Student: The target is a cupin type-2 domain-containing protein from Teratosphaeriaceae, with this sequence: MGNLMSATRRGSSASKSKGPEAVCLSQSDIKALPKEGYNDRDHGRVSWKTLFSSDRTPTSALTAGIATAPPRREGQPTSFGGHLALHRHAHAEIYFVIKGEGIVNVEMMEHRVQAGSVVFIPGNASHAVRNESLTEELVWHYCFAADSFKDIKYRFAND

The starting minibinder is: MKVRKFRMTAEEAERVYERLKERRRRLGRLSSLWMTGYPDDDDDDDMYDVNVYYLDDDDIRFILENFEVELV

Tutor: All the structures and binding effects here come from computation, not measurement.

Student: The first trial is E14K, in the binder's first helix, where E14 rests against the target's P77. Is the binder predicted to bind better with it?

Tutor: No, about the same, so the starting design remains the current lead. K14 also rests on P77, though binder M35 loses its contact with target F80. Both side chains have a hydrocarbon stem that can lie against proline, which may be why reversing the charge matters little.

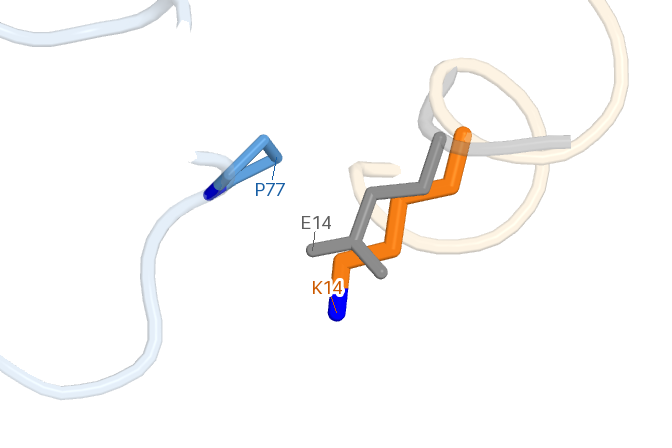
Binder edit E14K beside target P77, with the old side chain gray, the new one orange and target residues blue. In every panel, a dashed line is a polar contact in that particular model; the description keeps to bonds found in a majority of the models.

Student: A10 sits in the same helix and also leans on target P77. How should A10G rank against the current lead in predicted binding?

Tutor: Above it, and this becomes the current lead. G10 only grazes P77, but binder Y48 now packs against that proline. Removing the methyl group plausibly lets the target's loop settle against the tyrosine.

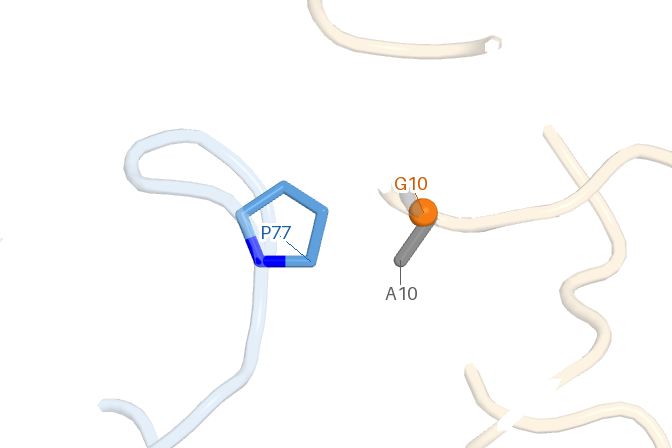
Binder edit A10G near target P77.

Student: Binder T36 lies in a loop, against target H83. Does predicted binding rise after T36L?

Tutor: No, it falls. Leucine keeps H83 and reaches target A85 and R130, but the backbone of neighboring binder M35 loses its hydrogen bond to R130. The larger, greasy side chain may disturb the loop's fit, costing more than the added contact returns.

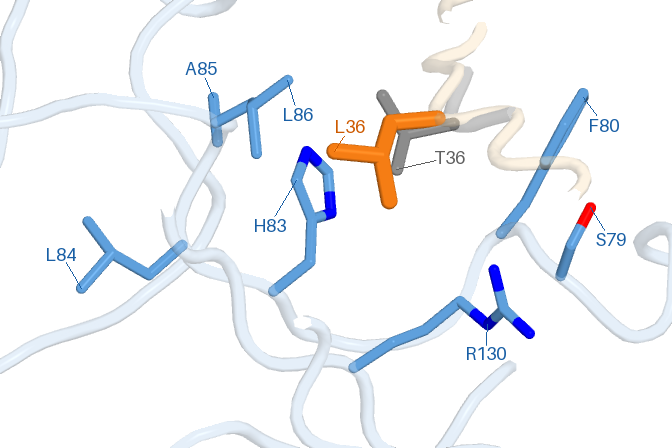
Binder edit T36L among target H83, A85 and R130.

Student: Y48, on the binder's second strand, packs against target Q76, P77 and F80. Is Y48L expected to bind better?

Tutor: No, worse. Leucine still meets P77 and F80 but loses Q76. It is shorter and has no hydroxyl, so it probably cannot span this loop out to the polar glutamine as tyrosine does.

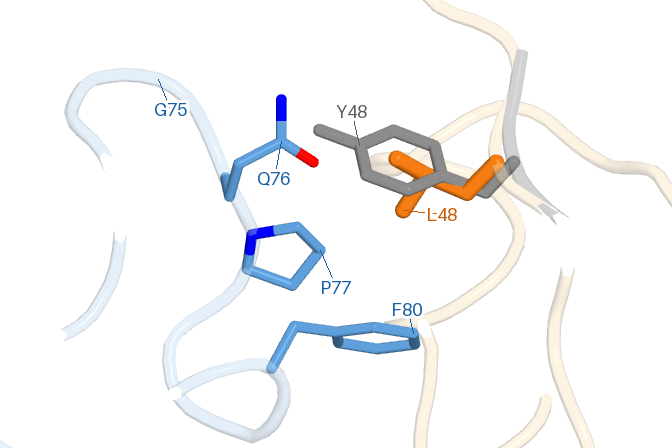
Binder edit Y48L beside target Q76, P77 and F80.

Student: Now G10E comes with P39D. Binder G10 only brushes target P77, and the backbone of loop residue P39 hydrogen-bonds to target R41. Where does the pair rank in predicted binding?

Tutor: Below the current lead. D39 keeps the backbone bond and adds a salt bridge to target R73, while E10 hardly meets P77. However, binder Y48 loses Q76 and P77, and binder M35 loses F80. A side chain at position 10 may obstruct that packing, or losing proline may loosen the binder's loop. The trial cannot separate them.

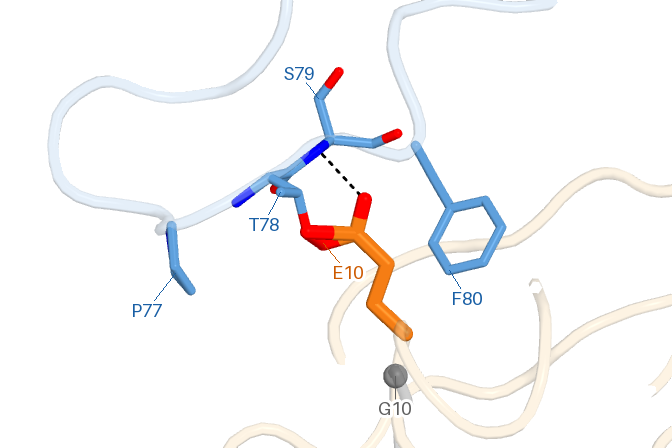
Binder edit G10E near target P77, T78, S79 and F80.

Student: Y54, on the second strand, packs against target L86, N105 and M108, and hydrogen-bonds to N105 and the M108 backbone. Does modelled binding go up with Y54E?

Tutor: No, it stays flat, and the current lead is unchanged. Glutamate keeps only the packing on M108. Meanwhile binder M1 moves from M108 to target L86, H87 and R88. That may compensate, but the contacts do not clearly explain why so much can be lost at no apparent cost.

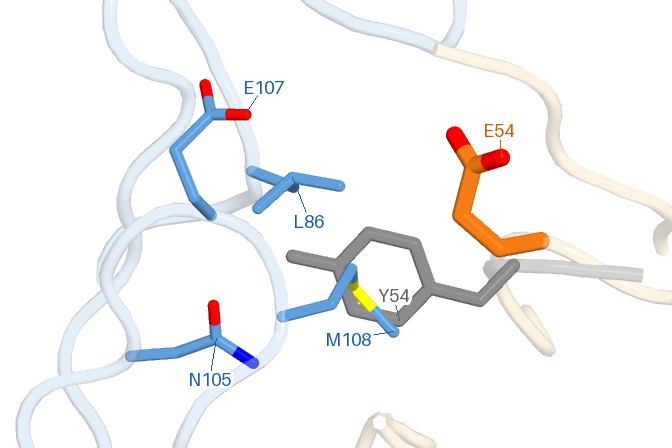
Binder edit Y54E near target L86, N105 and M108.

Student: Binder loop residue D42 has no lasting contact with the target, while Y48 lies against target Q76, P77 and F80. Do the predictions show better binding with D42E and Y48F together?

Tutor: No, worse. E42 also makes no stable contact, and F48 retains only F80. Binder M35 loses F80, and binder P39 loses its backbone bond to target R41. Both replacements for Y48 lack the hydroxyl and lose Q76, suggesting that the whole tyrosine matters, though D42E may share the blame.

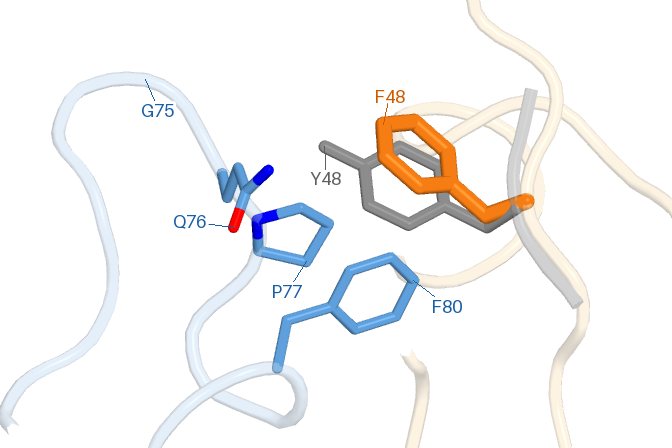
Binder edit Y48F beside target Q76, P77 and F80.

Student: In the binder's loop, T36 rests on target H83, and G37 only skims target F80 and H83. How does T36D with G37S rank in predicted binding?

Tutor: Above the current lead, so both edits are carried forward. D36 stays on H83, and S37 packs against F80. In the binder's helix, A13 gains target P77 and E14 hydrogen-bonds to target T78, although binder Y38 loses target D42 and binder S32 loses a bond to the target's M108 backbone. Aspartate may suit the neighborhood of histidine and arginine, and serine may fill a small gap, but neither edit can be credited alone.

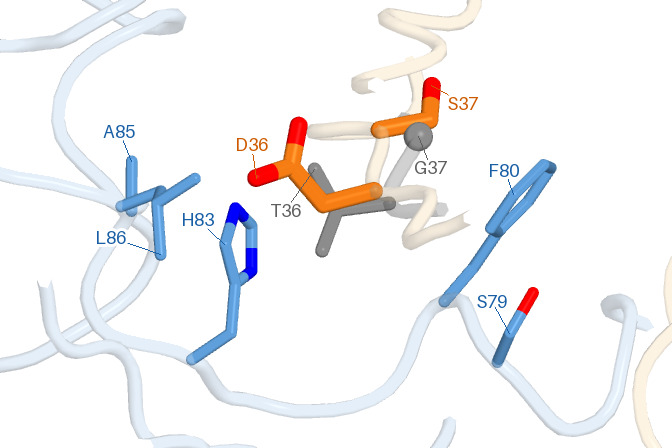
Binder edits T36D and G37S near target S79, F80 and H83.

Student: R24, in the binder's helix, forms a salt bridge with target E110 but also sits near the like charge of target R130. Binder loop residue Y38 packs on target R41, G44 and R45. Does predicted binding rise after R24M and Y38A?

Tutor: No, it falls sharply. M24 has no consistent target contact, and A38 keeps only R41. Binder Y17 also loses target T78 and E132. Any relief from charge repulsion is probably outweighed by losing the salt bridge, the aromatic ring or both.

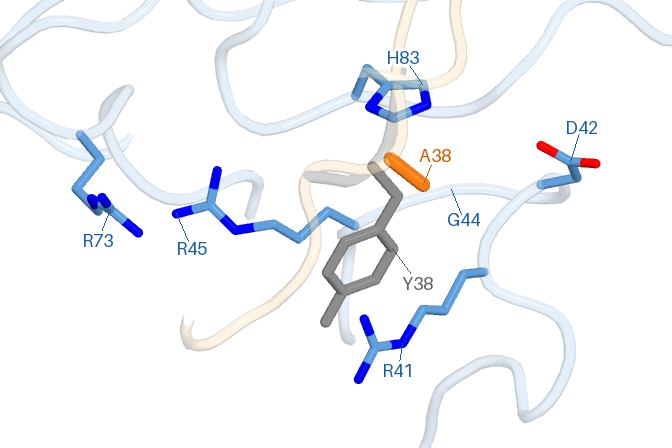
Binder edit Y38A near target R41, G44 and R45.

Student: V50, on the binder's second strand, touches target F80. Is the binder expected to bind better with V50I?

Tutor: No, worse. Isoleucine still touches F80, but binder A13 loses both F80 and P77. Gains elsewhere, including binder S32 on target M108, do not make up the difference. The space around F80 seems tight enough that one extra carbon may nudge the helix away.

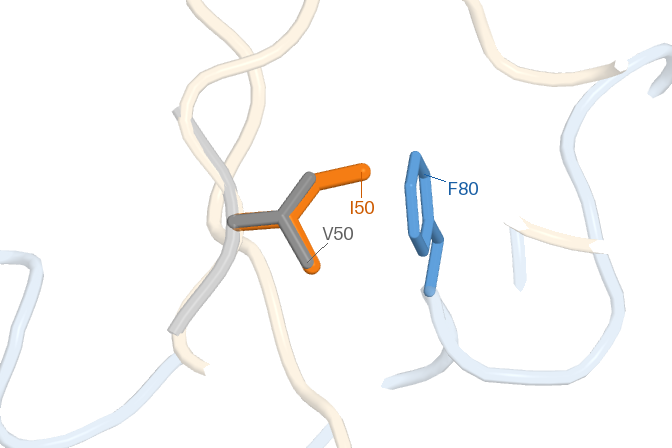
Binder edit V50I against target F80.

Student: Binder D36 rests against target H83. Where should D36F rank in modelled binding?

Tutor: Far below the current lead. Phenylalanine touches H83, A128 and R130 on the target, and binder W34 and Y54 gain contacts. Yet the binder's helix loses A13 on P77, Y17 on T78 and the salt bridge from R24 to E110. As with leucine, a bulky hydrophobic group here seems to disturb the surrounding fit.

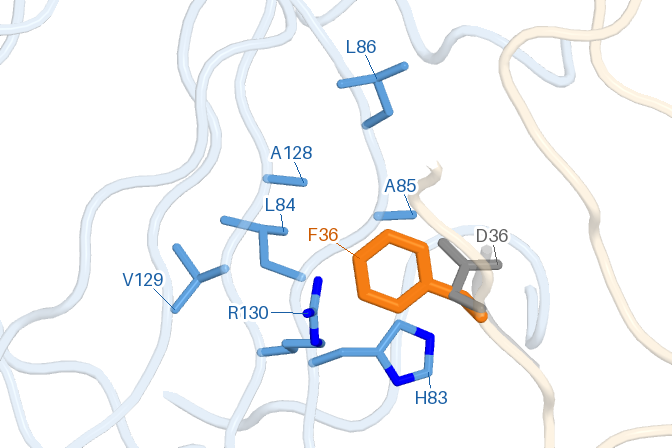
Binder edit D36F among target H83, A128 and R130.

Student: Binder E14 now hydrogen-bonds to target T78, including its backbone. Y53, on the second strand, packs against target L86, A157 and N158 and hydrogen-bonds to N158. Does computed binding increase with E14D and Y53E?

Tutor: No, it drops steeply. The prediction cannot place the binder reliably, so there are no new contacts to interpret. Aspartate may be too short to reach T78, and glutamate would put a charge against hydrophobic L86 and A157. The earlier tolerance of E14K points toward Y53E, but that was in a different design and neither edit is isolated.

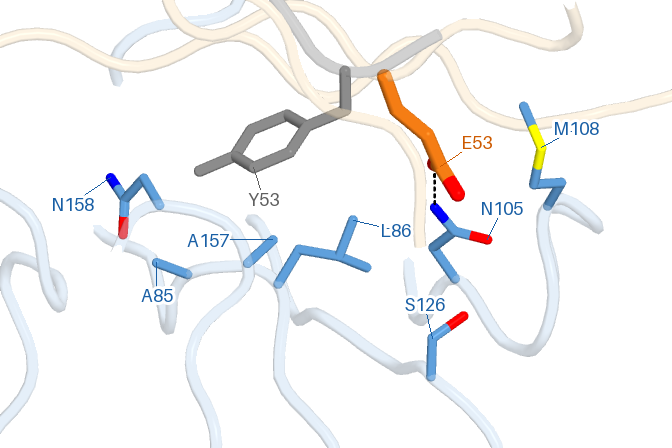
Binder edit Y53E near target L86, A157 and N158.

Student: Binder S37 sits against target F80. Is S37R predicted to bind better?

Tutor: No, far worse. Arginine packs on S79 and F80 and hydrogen-bonds to the target's T78 backbone, but the binder shifts position. Binder E14 loses its own bond to that backbone, and binder A13 loses P77. The long side chain probably needs more room than this spot offers.

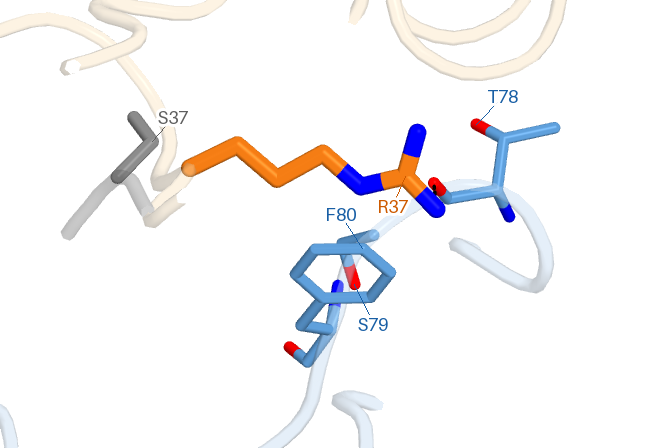
Binder edit S37R beside target T78, S79 and F80.

Student: How does S37L, replacing that same serine on target F80, rank in predicted binding?

Tutor: Far below the current lead. Leucine meets P77 instead of F80. Binder Y38 gains contacts with target D42 and H83, but binder K5 loses its salt bridge to D42, and binder V3 loses target N158. With both a charged and a hydrophobic replacement faring badly, size is the likely problem.

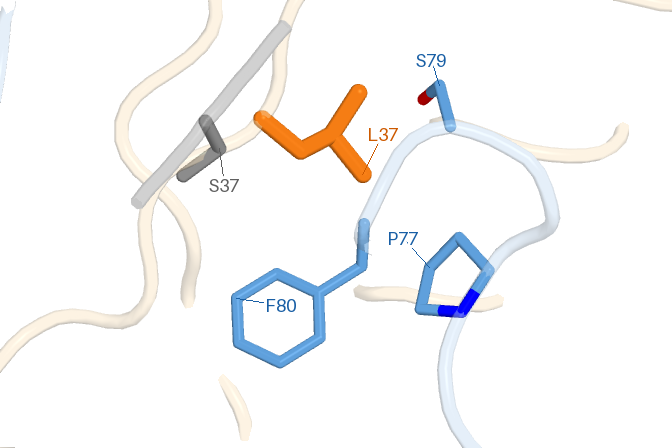
Binder edit S37L near target P77, S79 and F80.

Student: Binder loop residue S31 shares a backbone hydrogen bond with target M108, and both packs against and hydrogen-bonds to target E110. Does predicted binding rise after S31P?

Tutor: Yes, it rises, making this the current lead. P31 itself keeps no regular target contact. Instead, binder S32 packs on M108 and bonds to its backbone, and binder Y17 hydrogen-bonds to E110, while binder M1, A13 and E14 lose some contacts. Proline may stiffen the loop in a useful shape. Similar gains accompanied V50I, though, so the contacts alone do not explain the result.

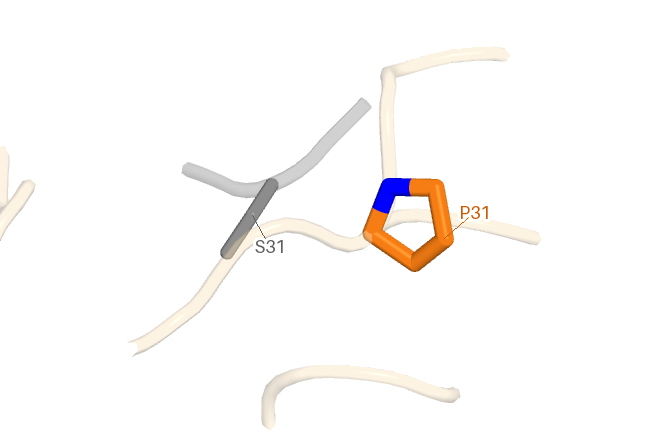
Binder edit S31P, with the old binder laid onto the new pose and no target residue close enough to be drawn.

Student: Binder S32 packs on target M108 and bonds to its backbone. In the same loop, W34 lies against target I103, N105, E110, A128 and R130. Is binding expected to improve with S32A and W34N?

Tutor: No, it is far worse. A32 still packs on M108 and makes a backbone-to-backbone bond with it, but N34 retains only N105. Binder Y17 loses E110, and the helix trades contacts at P77 and F80 for T78. Losing tryptophan's broad ring is the likeliest cause, though the edits are not tested apart.

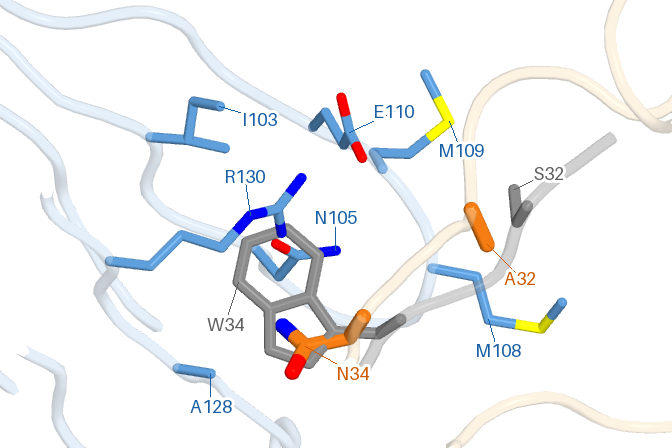
Binder edits W34N and S32A near target I103, N105, M108, E110, A128 and R130.

Student: Which design comes out best overall?

Tutor: The one carrying A10G, S31P, T36D and G37S. It has a confidently modelled interface and is predicted to bind far better than the start. Its sequence is: MKVRKFRMTGEEAERVYERLKERRRRLGRLPSLWMDSYPDDDDDDDMYDVNVYYLDDDDIRFILENFEVELV

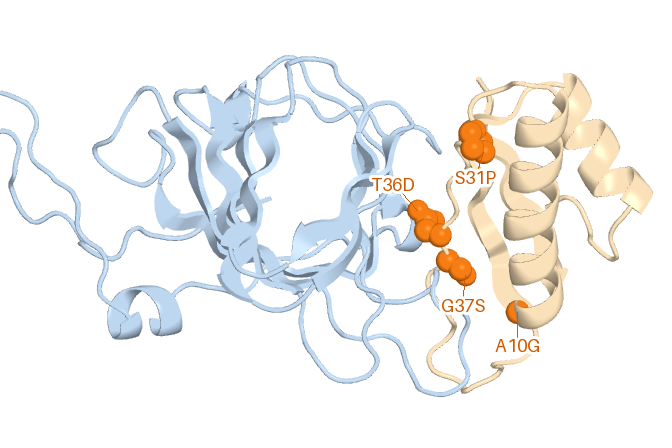
The whole final complex, with the target pale blue, the binder pale orange and side chains that differ from the start as orange spheres.

Student: What does this target want from a binder?

Tutor: The predictions favor aromatic side chains on its broad patches: binder W34 over target I103, A128 and R130, Y48 across Q76, P77 and F80, Y38 along R41, G44 and R45, and Y53 on L86 and A157. The evidence for W34, Y38 and Y53 comes from paired edits. Y54 is well connected but appears replaceable.

Between these anchors, they favor compact residues on the binder: glycine at 10 near target P77, valine at 50 against F80, and aspartate and serine together at 36 and 37 beside H83 and F80. Proline is favored at 31, perhaps for loop shape. At the edge of the modelled interface, binder K5, D40 and D41 pair with the opposite charges of target D42, R41 and R73.

They argue against bulky side chains at 36 or 37, enlarging V50, and removing the anchoring rings. Around the target's P77 and F80 loop especially, extra reach from one binder residue tends to cost contacts elsewhere.